The target was the medium/long-chain acyl-CoA thioesterase YigI from Bacillales.

Target sequence: MNKTVLNEKFSKAIETCASEYENYFLAKLFDLEFHYTDETCTVEFEVEDFMHNPRQFLHGGVIAFVLDVSMGHLCKRIIGDAVTVEMKIQYFKGVQAGKLSCEAQFLKKGRTISFLESRVKDCDGNLIAMATGTFAKV

Starting nanobody, numbered sequentially along the chain: QVQLVEYGGGSVQAGGYLRLSCVASGSTSSIFLMGWYRQAPGKERELVASIFRFGSTHYADSVKGRFTISRDNAKNTVYLQMNSLKPEDTAVYYCAATLIFDDTPHYWGQGTQVTVSS

This is the structural model for those sequences.
Amino acid sequence: MNKTVLNEKFSKAIETCASEYENYFLAKLFDLEFHYTDETCTVEFEVEDFMHNPRQFLHGGVIAFVLDVSMGHLCKRIIGDAVTVEMKIQYFKGVQAGKLSCEAQFLKKGRTISFLESRVKDCDGNLIAMATGTFAKV
Amino acid sequence: QVQLVEYGGGSVQAGGYLRLSCVASGSTSSIFLMGWYRQAPGKERELVASIFRFGSTHYADSVKGRFTISRDNAKNTVYLQMNSLKPEDTAVYYCAATLIFDDTPHYWGQGTQVTVSS
């Protein structure tokens, strides 16, 4: 782990974060990039050493965070504020480095409860993980 | 379904250059990742370069600094600019596309031969 790089990222996240979508501290710390279409939310990020588990693979918790973010941000864009009720994740392949892209879509858009899915793939097109999620409007 | 057609292969001398293009048709708005792979005789197909829907790129170490992947969304076309070519770059080059919510791992083109002579 490069502590100098991490301290710089931490400081930049403190200086640039705000209490708002896309700009909250963890989004800035992980340097998440957000892209939207009318139907999807895509979150891109680079895997870095501070995101690793003890076996030097991208931590399953970071993958879970990005999956949840992609689905929640899509909800915000399309149906307004929503909270995660539940999420189920399948992990298919470990990743140590490189750019990942995570994309969410609606499976069913209800008045109060919506169901989404999200998938993470690497630059070779390998499926890293996927989730389904249930979200409730607030 | 996505169909891919590669263009621009051929023979060049070492140190030369080529530009490959890949024209996509069909459900192109669903493409999340496009890439170039190559396969030399008796070797496995390997990733050369890829480009995500929103522009982020990746390169194999063996081509980094020499090859550039780019795209033209208006023409649904992805390019591979290959500079400073080496005999080791000789292979069949394949265009590939990946859709995020499709179980098909890759949609493949038919391939185009690149031959680099000493």

Nothing was measured in the laboratory, and all structures and effects on binding are a model's predictions.

## Design 1: R53G, S56T, F101W

In the binder's CDR2, R53 formed a salt bridge with target E103, and S56 hydrogen-bonded to target E44 and K99. In CDR3, F101 lay across target E103, Q105, E117 and R119. With R53G, S56T and F101W, the design scored far below the start and had no reliable binding pose. The lost charge pair or the bulkier ring may have contributed.

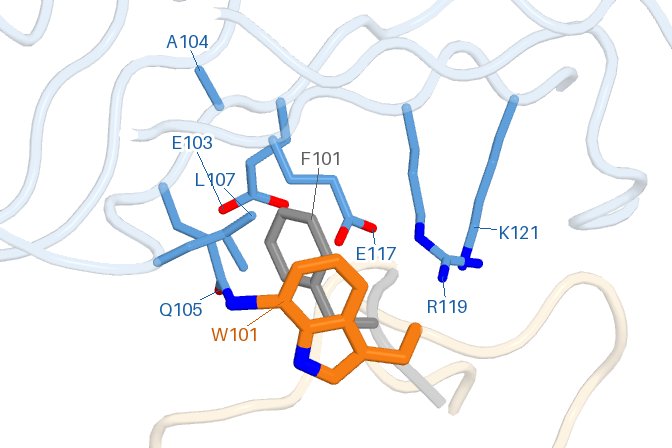
F101W near target E103, Q105, E117 and R119, with the old side chain gray, the new one orange and target residues blue. Each close-up shows one of several predicted models, with close polar atoms joined by dashes; the text follows the consensus of the predictions, so the two can differ.

## Design 2: F52W, F54T

F52W and F54T replaced the CDR2 rings that rested on target K99, S101, D122 and C123 (F52) and on target H35 and T42 (F54). Binding was predicted to be greatly impaired, and the model could not place the binder with confidence. Tryptophan may have crowded its site, while threonine offered less surface.

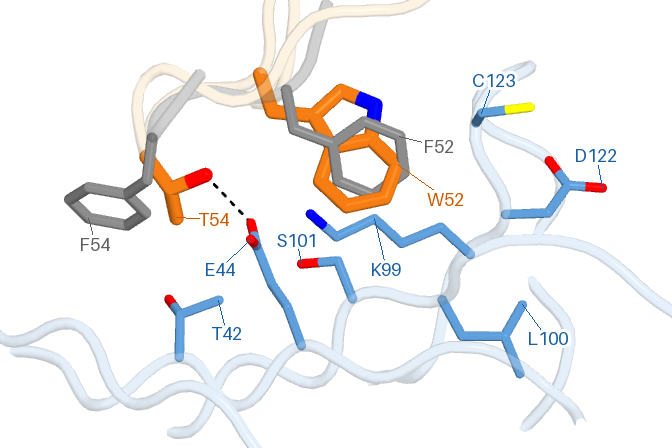
F52W and F54T near target T42, E44, K99, S101 and C123.

## Design 3: F54Q, L99F

F54Q put a polar amide in place of the ring against target H35 and T42. L99F changed a CDR3 residue whose backbone hydrogen-bonded to target K121. The pair was far inferior by the score. No dependable pose emerged to show which mutation was responsible.

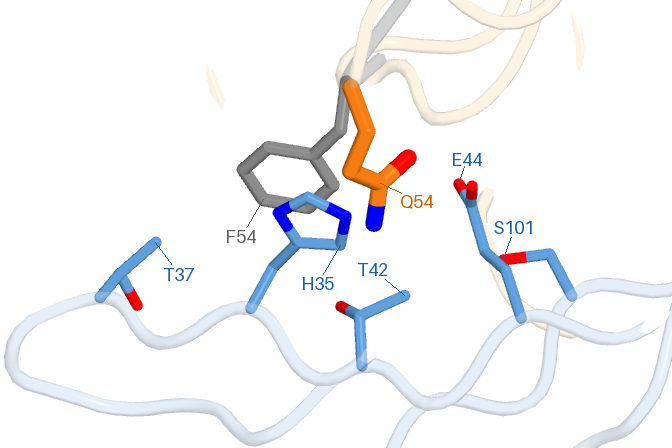
F54Q, laid onto the earlier pose, near target H35, T42 and E44.

## Design 4: F54H, F101L

F54H kept a ring beside target H35 and T42, and F101L removed the one covering target E103, Q105, E117 and R119. This design scored far below the start, with an uncertain pose. Both replacements were smaller than phenylalanine and plausibly buried less of the target's strands.

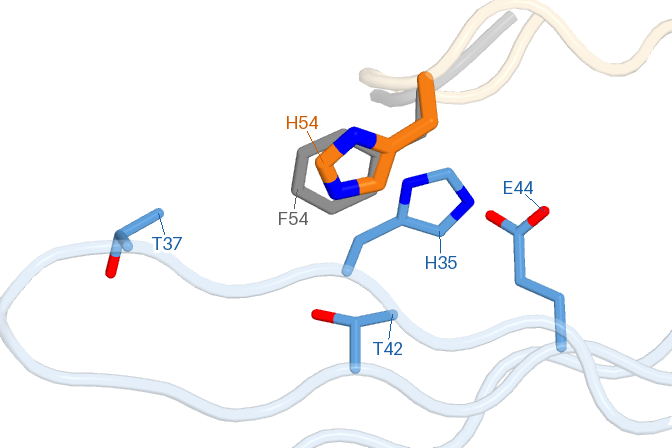
F54H, laid onto the earlier pose, near target H35, T37, T42 and E44.

## Design 5: L33I, L99R

L33I altered the CDR1 residue touching target C123, and L99R added charge where the binder's backbone met target K121. The mutations were predicted to impair binding severely. Without a trustworthy pose the cause was unclear, although isoleucine's different branching might have fitted the target loop poorly.

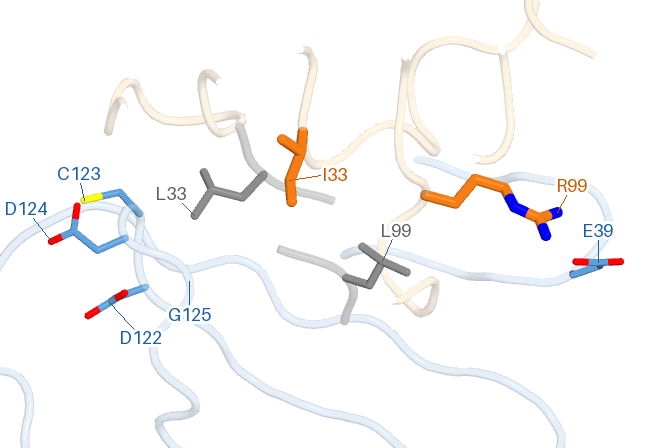
L33I and L99R near target D122, C123, D124 and G125.

## Design 6: S56G, I100M

S56G removed the hydroxyl bonded to target E44 and K99. I100M changed the CDR3 residue lying against target E103, R119 and K121. The design scored far above the start and became the current lead, carrying both mutations forward.

M100 kept those contacts, reached target S101 and formed a backbone hydrogen bond to target K121. G56 only grazed target K99, while binder F54 gained contact with target E44. Flexible, unbranched methionine may have settled better among the target's long side chains, and glycine may have relaxed CDR2, but neither was tested alone.

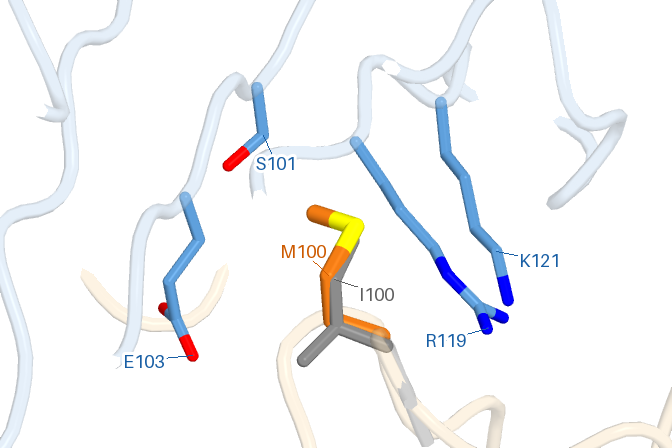
I100M among target S101, E103, R119 and K121.

## Design 7: T98N, D102S

T98N and D102S changed CDR3 residues at the edge of the interface, where T98 brushed target K121 and G125, and D102 brushed target R119 and K121. The pair was predicted to improve binding, and both entered the current lead.

N98 rested against target G125, S102 made no lasting contact, and binder Y37 regained packing against target D124 that design 6 had lost. A closer fit around this target loop may explain the gain.

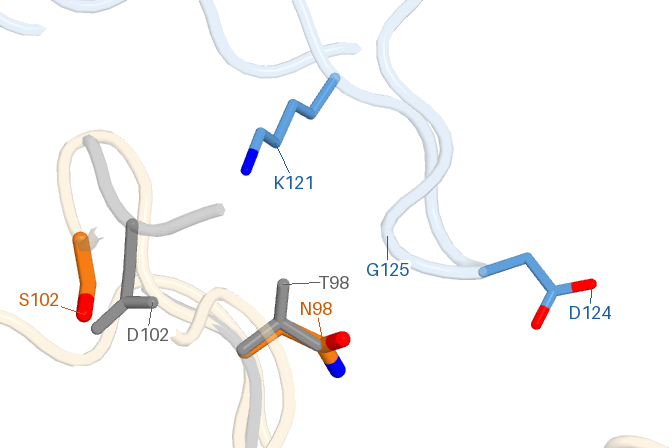
T98N and D102S near target K121, D124 and G125.

## Design 8: G56S, F101H

G56S restored serine where glycine grazed target K99, and F101H replaced the ring spanning target E103, A104, Q105, E117 and R119. The result was far inferior to the current lead by the score.

S56 hydrogen-bonded to target E33 and E44, and H101 to target R119. However, the broad packing at binder position 101 vanished, and binder Y37 lost its side-chain bond to target D124. The new polar bonds apparently could not replace what was lost.

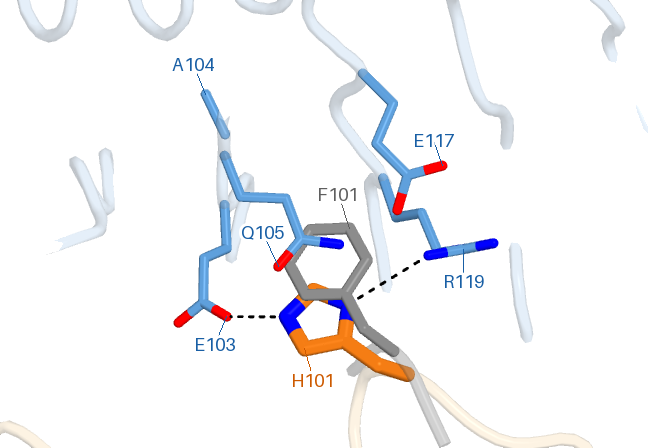
F101H near target E103, A104, Q105, E117 and R119.

## Design 9: L99H, H106N

Both mutations lay in CDR3, where L99 bonded to target K121 through its backbone and H106 lightly touched target D124 and G125. With L99H and H106N, the design scored far below the current lead and lacked a credible pose. Neither old side chain made substantial contact, so the contacts did not explain the drop.

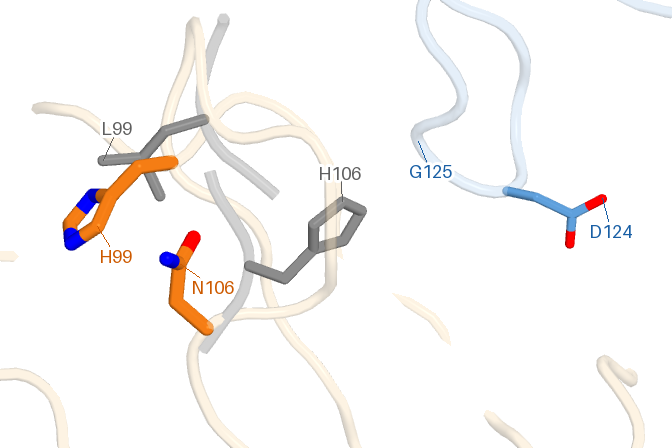
L99H and H106N near target D124 and G125.

## Design 10: F32L, L33E, F54R

In CDR1, F32 lay against target S101 and K121, and L33 against target C123 and D124. F54 covered target H35, T42 and E44. Together, F32L, L33E and F54R were predicted to impair binding greatly, leaving the pose unresolved. Glutamate beside the acidic target D124 was one plausible cause, though all three mutations reduced hydrophobic surface.

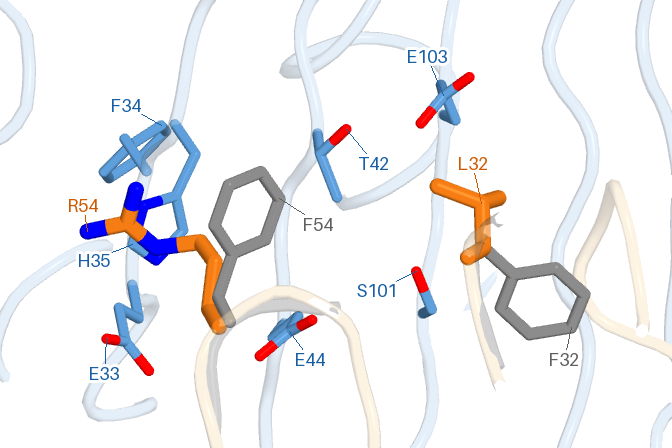
F54R and F32L, laid onto the earlier pose, near target H35, T42, E44 and S101.

## Design 11: L99H, P105G, H106N

L99H and H106N returned, at the backbone link to target K121 and the light contact with target D124 and G125. They were joined by P105G, which replaced a proline that skimmed target K121. This design was superior by the score, and all three mutations passed into the current lead.

H99 kept the backbone bond, and binder N98 and the backbone of S102 now also bonded to target K121. G105 had no stable contact, and N106 only brushed target D124. Since P105G was the sole difference from design 9, it accounted for the reversal in this background. Exchanging rigid proline for glycine probably let CDR3 settle around the lysine.

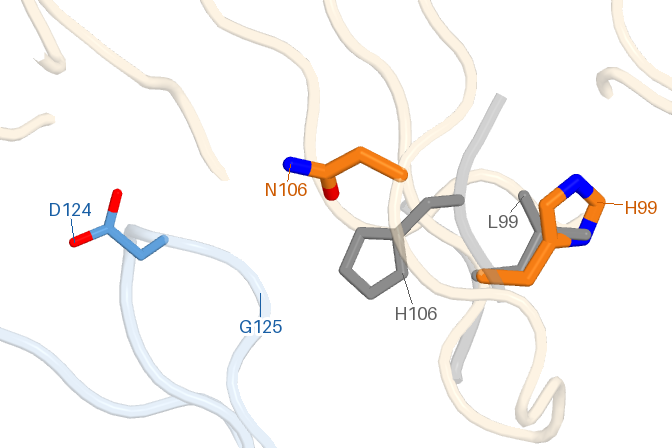
L99H and H106N beside target D124 and G125.

## Design 12: F32L, D103I

F32L shrank the side chain against target S101 and K121, and D103I replaced a CDR3 aspartate that formed a salt bridge with target R119. The design scored far below the current lead.

L32 kept the same partners, but I103 only grazed target R119 and L127. Losing the salt bridge was a likely cost, despite a renewed one between binder R53 and target E103. The smaller leucine may also have contributed.

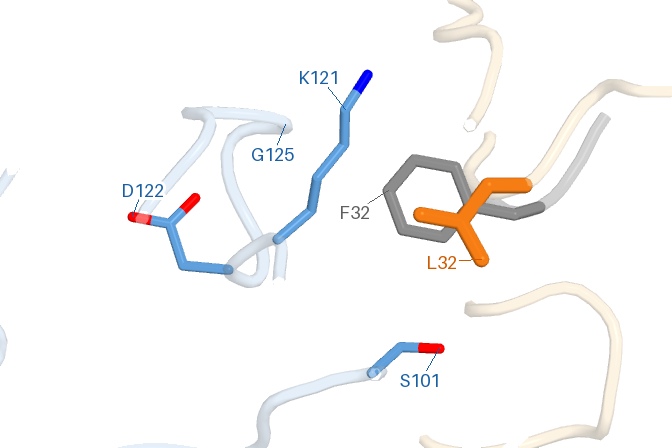
F32L near target S101, K121, D122 and G125.

## Design 13: R53K, D103G

R53K changed a residue that in the current lead only skimmed target T37 and E44, while D103G removed the partner of target R119. Binding was predicted to be impaired. Neither new residue held a steady contact. As in design 12, the decline accompanied loss of the salt bridge to R119, suggesting that the aspartate mattered.

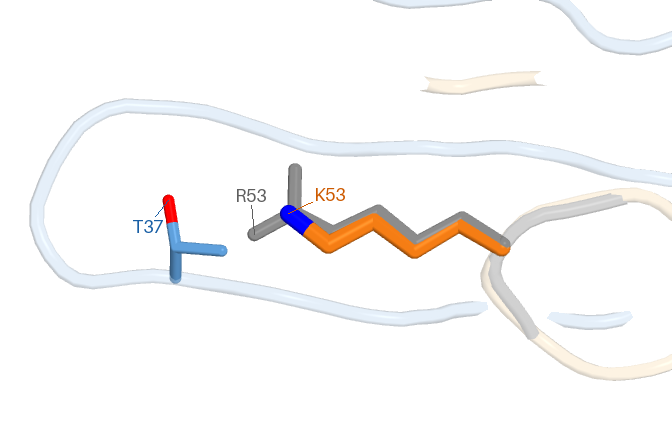
R53K near target T37.

## Design 14: F32E, F54L, M100D

F32E and M100D placed acids where hydrophobic side chains had met target S101 and K121, with M100 also reaching target E103 and R119. F54L removed the ring at target H35 and T42. The design was far inferior by the score and had no convincing pose. Although target R119 and K121 are basic, their long stems probably favored hydrophobic cover, and target E103 could have repelled the new aspartate.

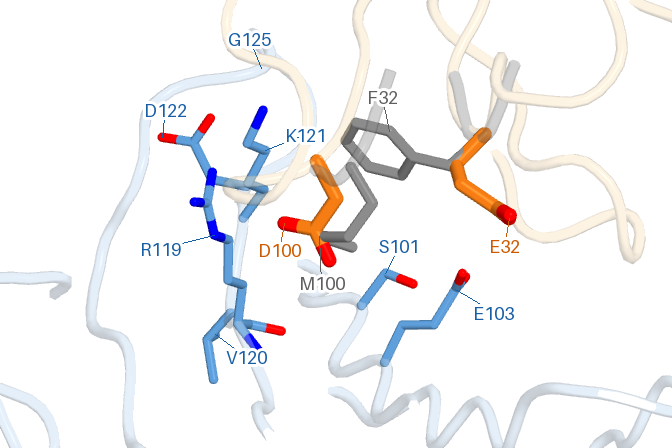
M100D and F32E, laid onto the earlier pose, near target S101, E103, R119 and K121.

## Design 15: F54Y, H99K

F54Y added a hydroxyl to the ring on target H35 and T42, and H99K changed the residue whose backbone bonded to target K121. The design scored about level with the current lead, which was retained.

Y54 preserved the ring's contacts and added packing and a backbone hydrogen bond with target E44. K99 of the binder kept the bond to target K121, as leucine and histidine had, consistent with an interaction that needs no particular side chain.

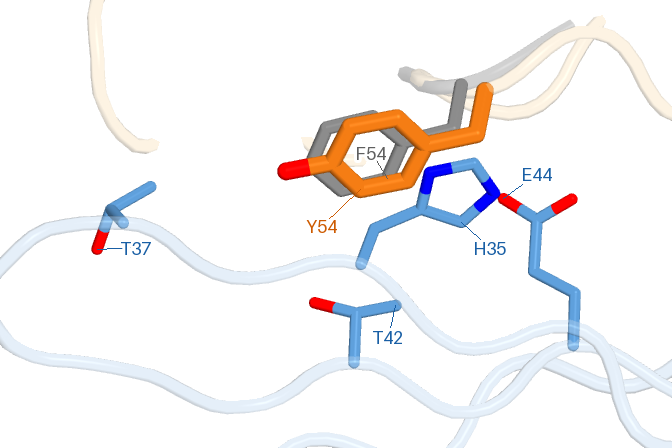
F54Y near target H35, T37, T42 and E44.

## Design 16: F54G, G56I

F54G removed the side chain on target H35 and T42, while G56I added one where glycine brushed target E44 and K99. This design scored below the current lead.

The backbone of G54 bonded to target E44, I56 leaned on target E33, E44 and K99, and binder R53 paired with target E103. The pose thus survived without the ring, but the new contacts seemingly did not make up for it.

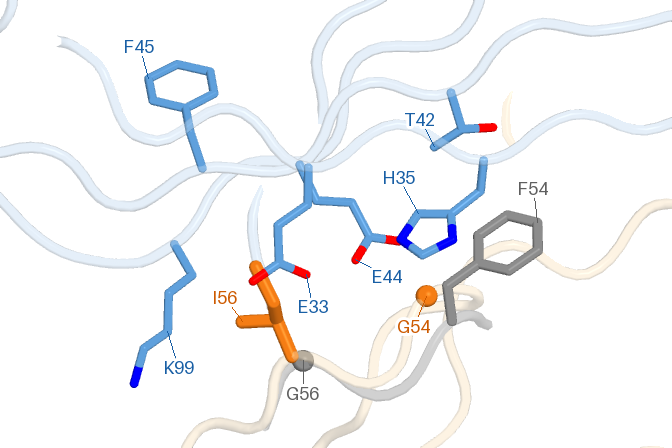
G56I and F54G near target E33, H35, T42, E44 and K99.

## Design 17: F52N, N106S

F52N replaced the ring nestled among target E44, K99, L100, S101, D122 and C123. N106S changed a residue in marginal contact with target D124. The pair was predicted to impair binding sharply, and the binder's placement became uncertain. Loss of the extensive F52 packing was the likelier cause, although it was not isolated.

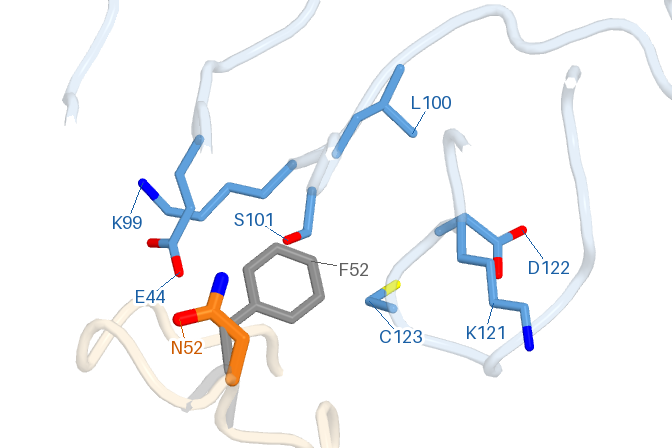
F52N, laid onto the earlier pose, near target E44, K99, S101, D122 and C123.

## Design 18: N98D, F101Y

N98D charged the residue hydrogen-bonded to target K121, and F101Y added a hydroxyl to the ring over target E103, A104, Q105, E117 and R119. The design was inferior by the score.

Y101 kept most of the packing and bonded to the target backbone at E103 and E117. D98 lost the bond to target K121 despite its complementary charge, and binder L47 lost contact with target C123. These losses may have outweighed the added bonds.

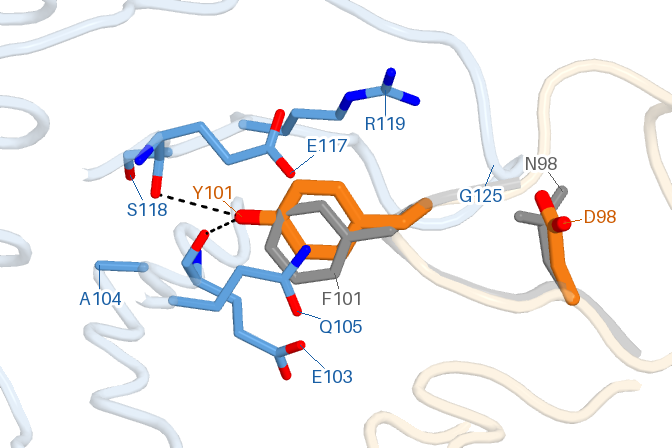
F101Y and N98D near target E103, Q105, E117, R119 and G125.

## What the predictions favored

Design 11 was the best overall, scoring far above the start with a confidently modelled interface. It carried S56G, T98N, L99H, I100M, D102S, P105G and H106N.

Final sequence: QVQLVEYGGGSVQAGGYLRLSCVASGSTSSIFLMGWYRQAPGKERELVASIFRFGGTHYADSVKGRFTISRDNAKNTVYLQMNSLKPEDTAVYYCAANHMFSDTGNYWGQGTQVTVSS

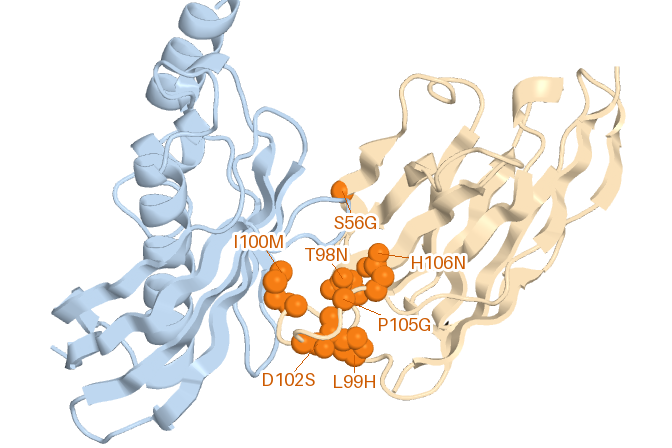
The final complex, with the target pale blue, the binder pale orange and side chains that differ from the start as orange spheres.

The predictions favored hydrophobic cover over the target's largely polar strands: phenylalanine at binder positions 32, 52 and 101, methionine at 100, and phenylalanine or tyrosine at 54. Binder L33, L47 and H58 lay against the target loop at C123 and D124, with hydrogen bonds from binder Y37 and S50.

Target K121 was best served by asparagine at binder position 98 and the backbone of positions 99, 100 and 102, and target R119 by aspartate at 103. The best design also had glycine at binder positions 56 and 105, where flexibility seemed more useful than contact.

Because mutations came in groups, the cautions are inferences. The predictions argued against shrinking the aromatic side chains, enlarging binder F52, placing acids at binder positions 32, 33 or 100, giving up the salt bridge to target R119, and trading broad packing for isolated hydrogen bonds.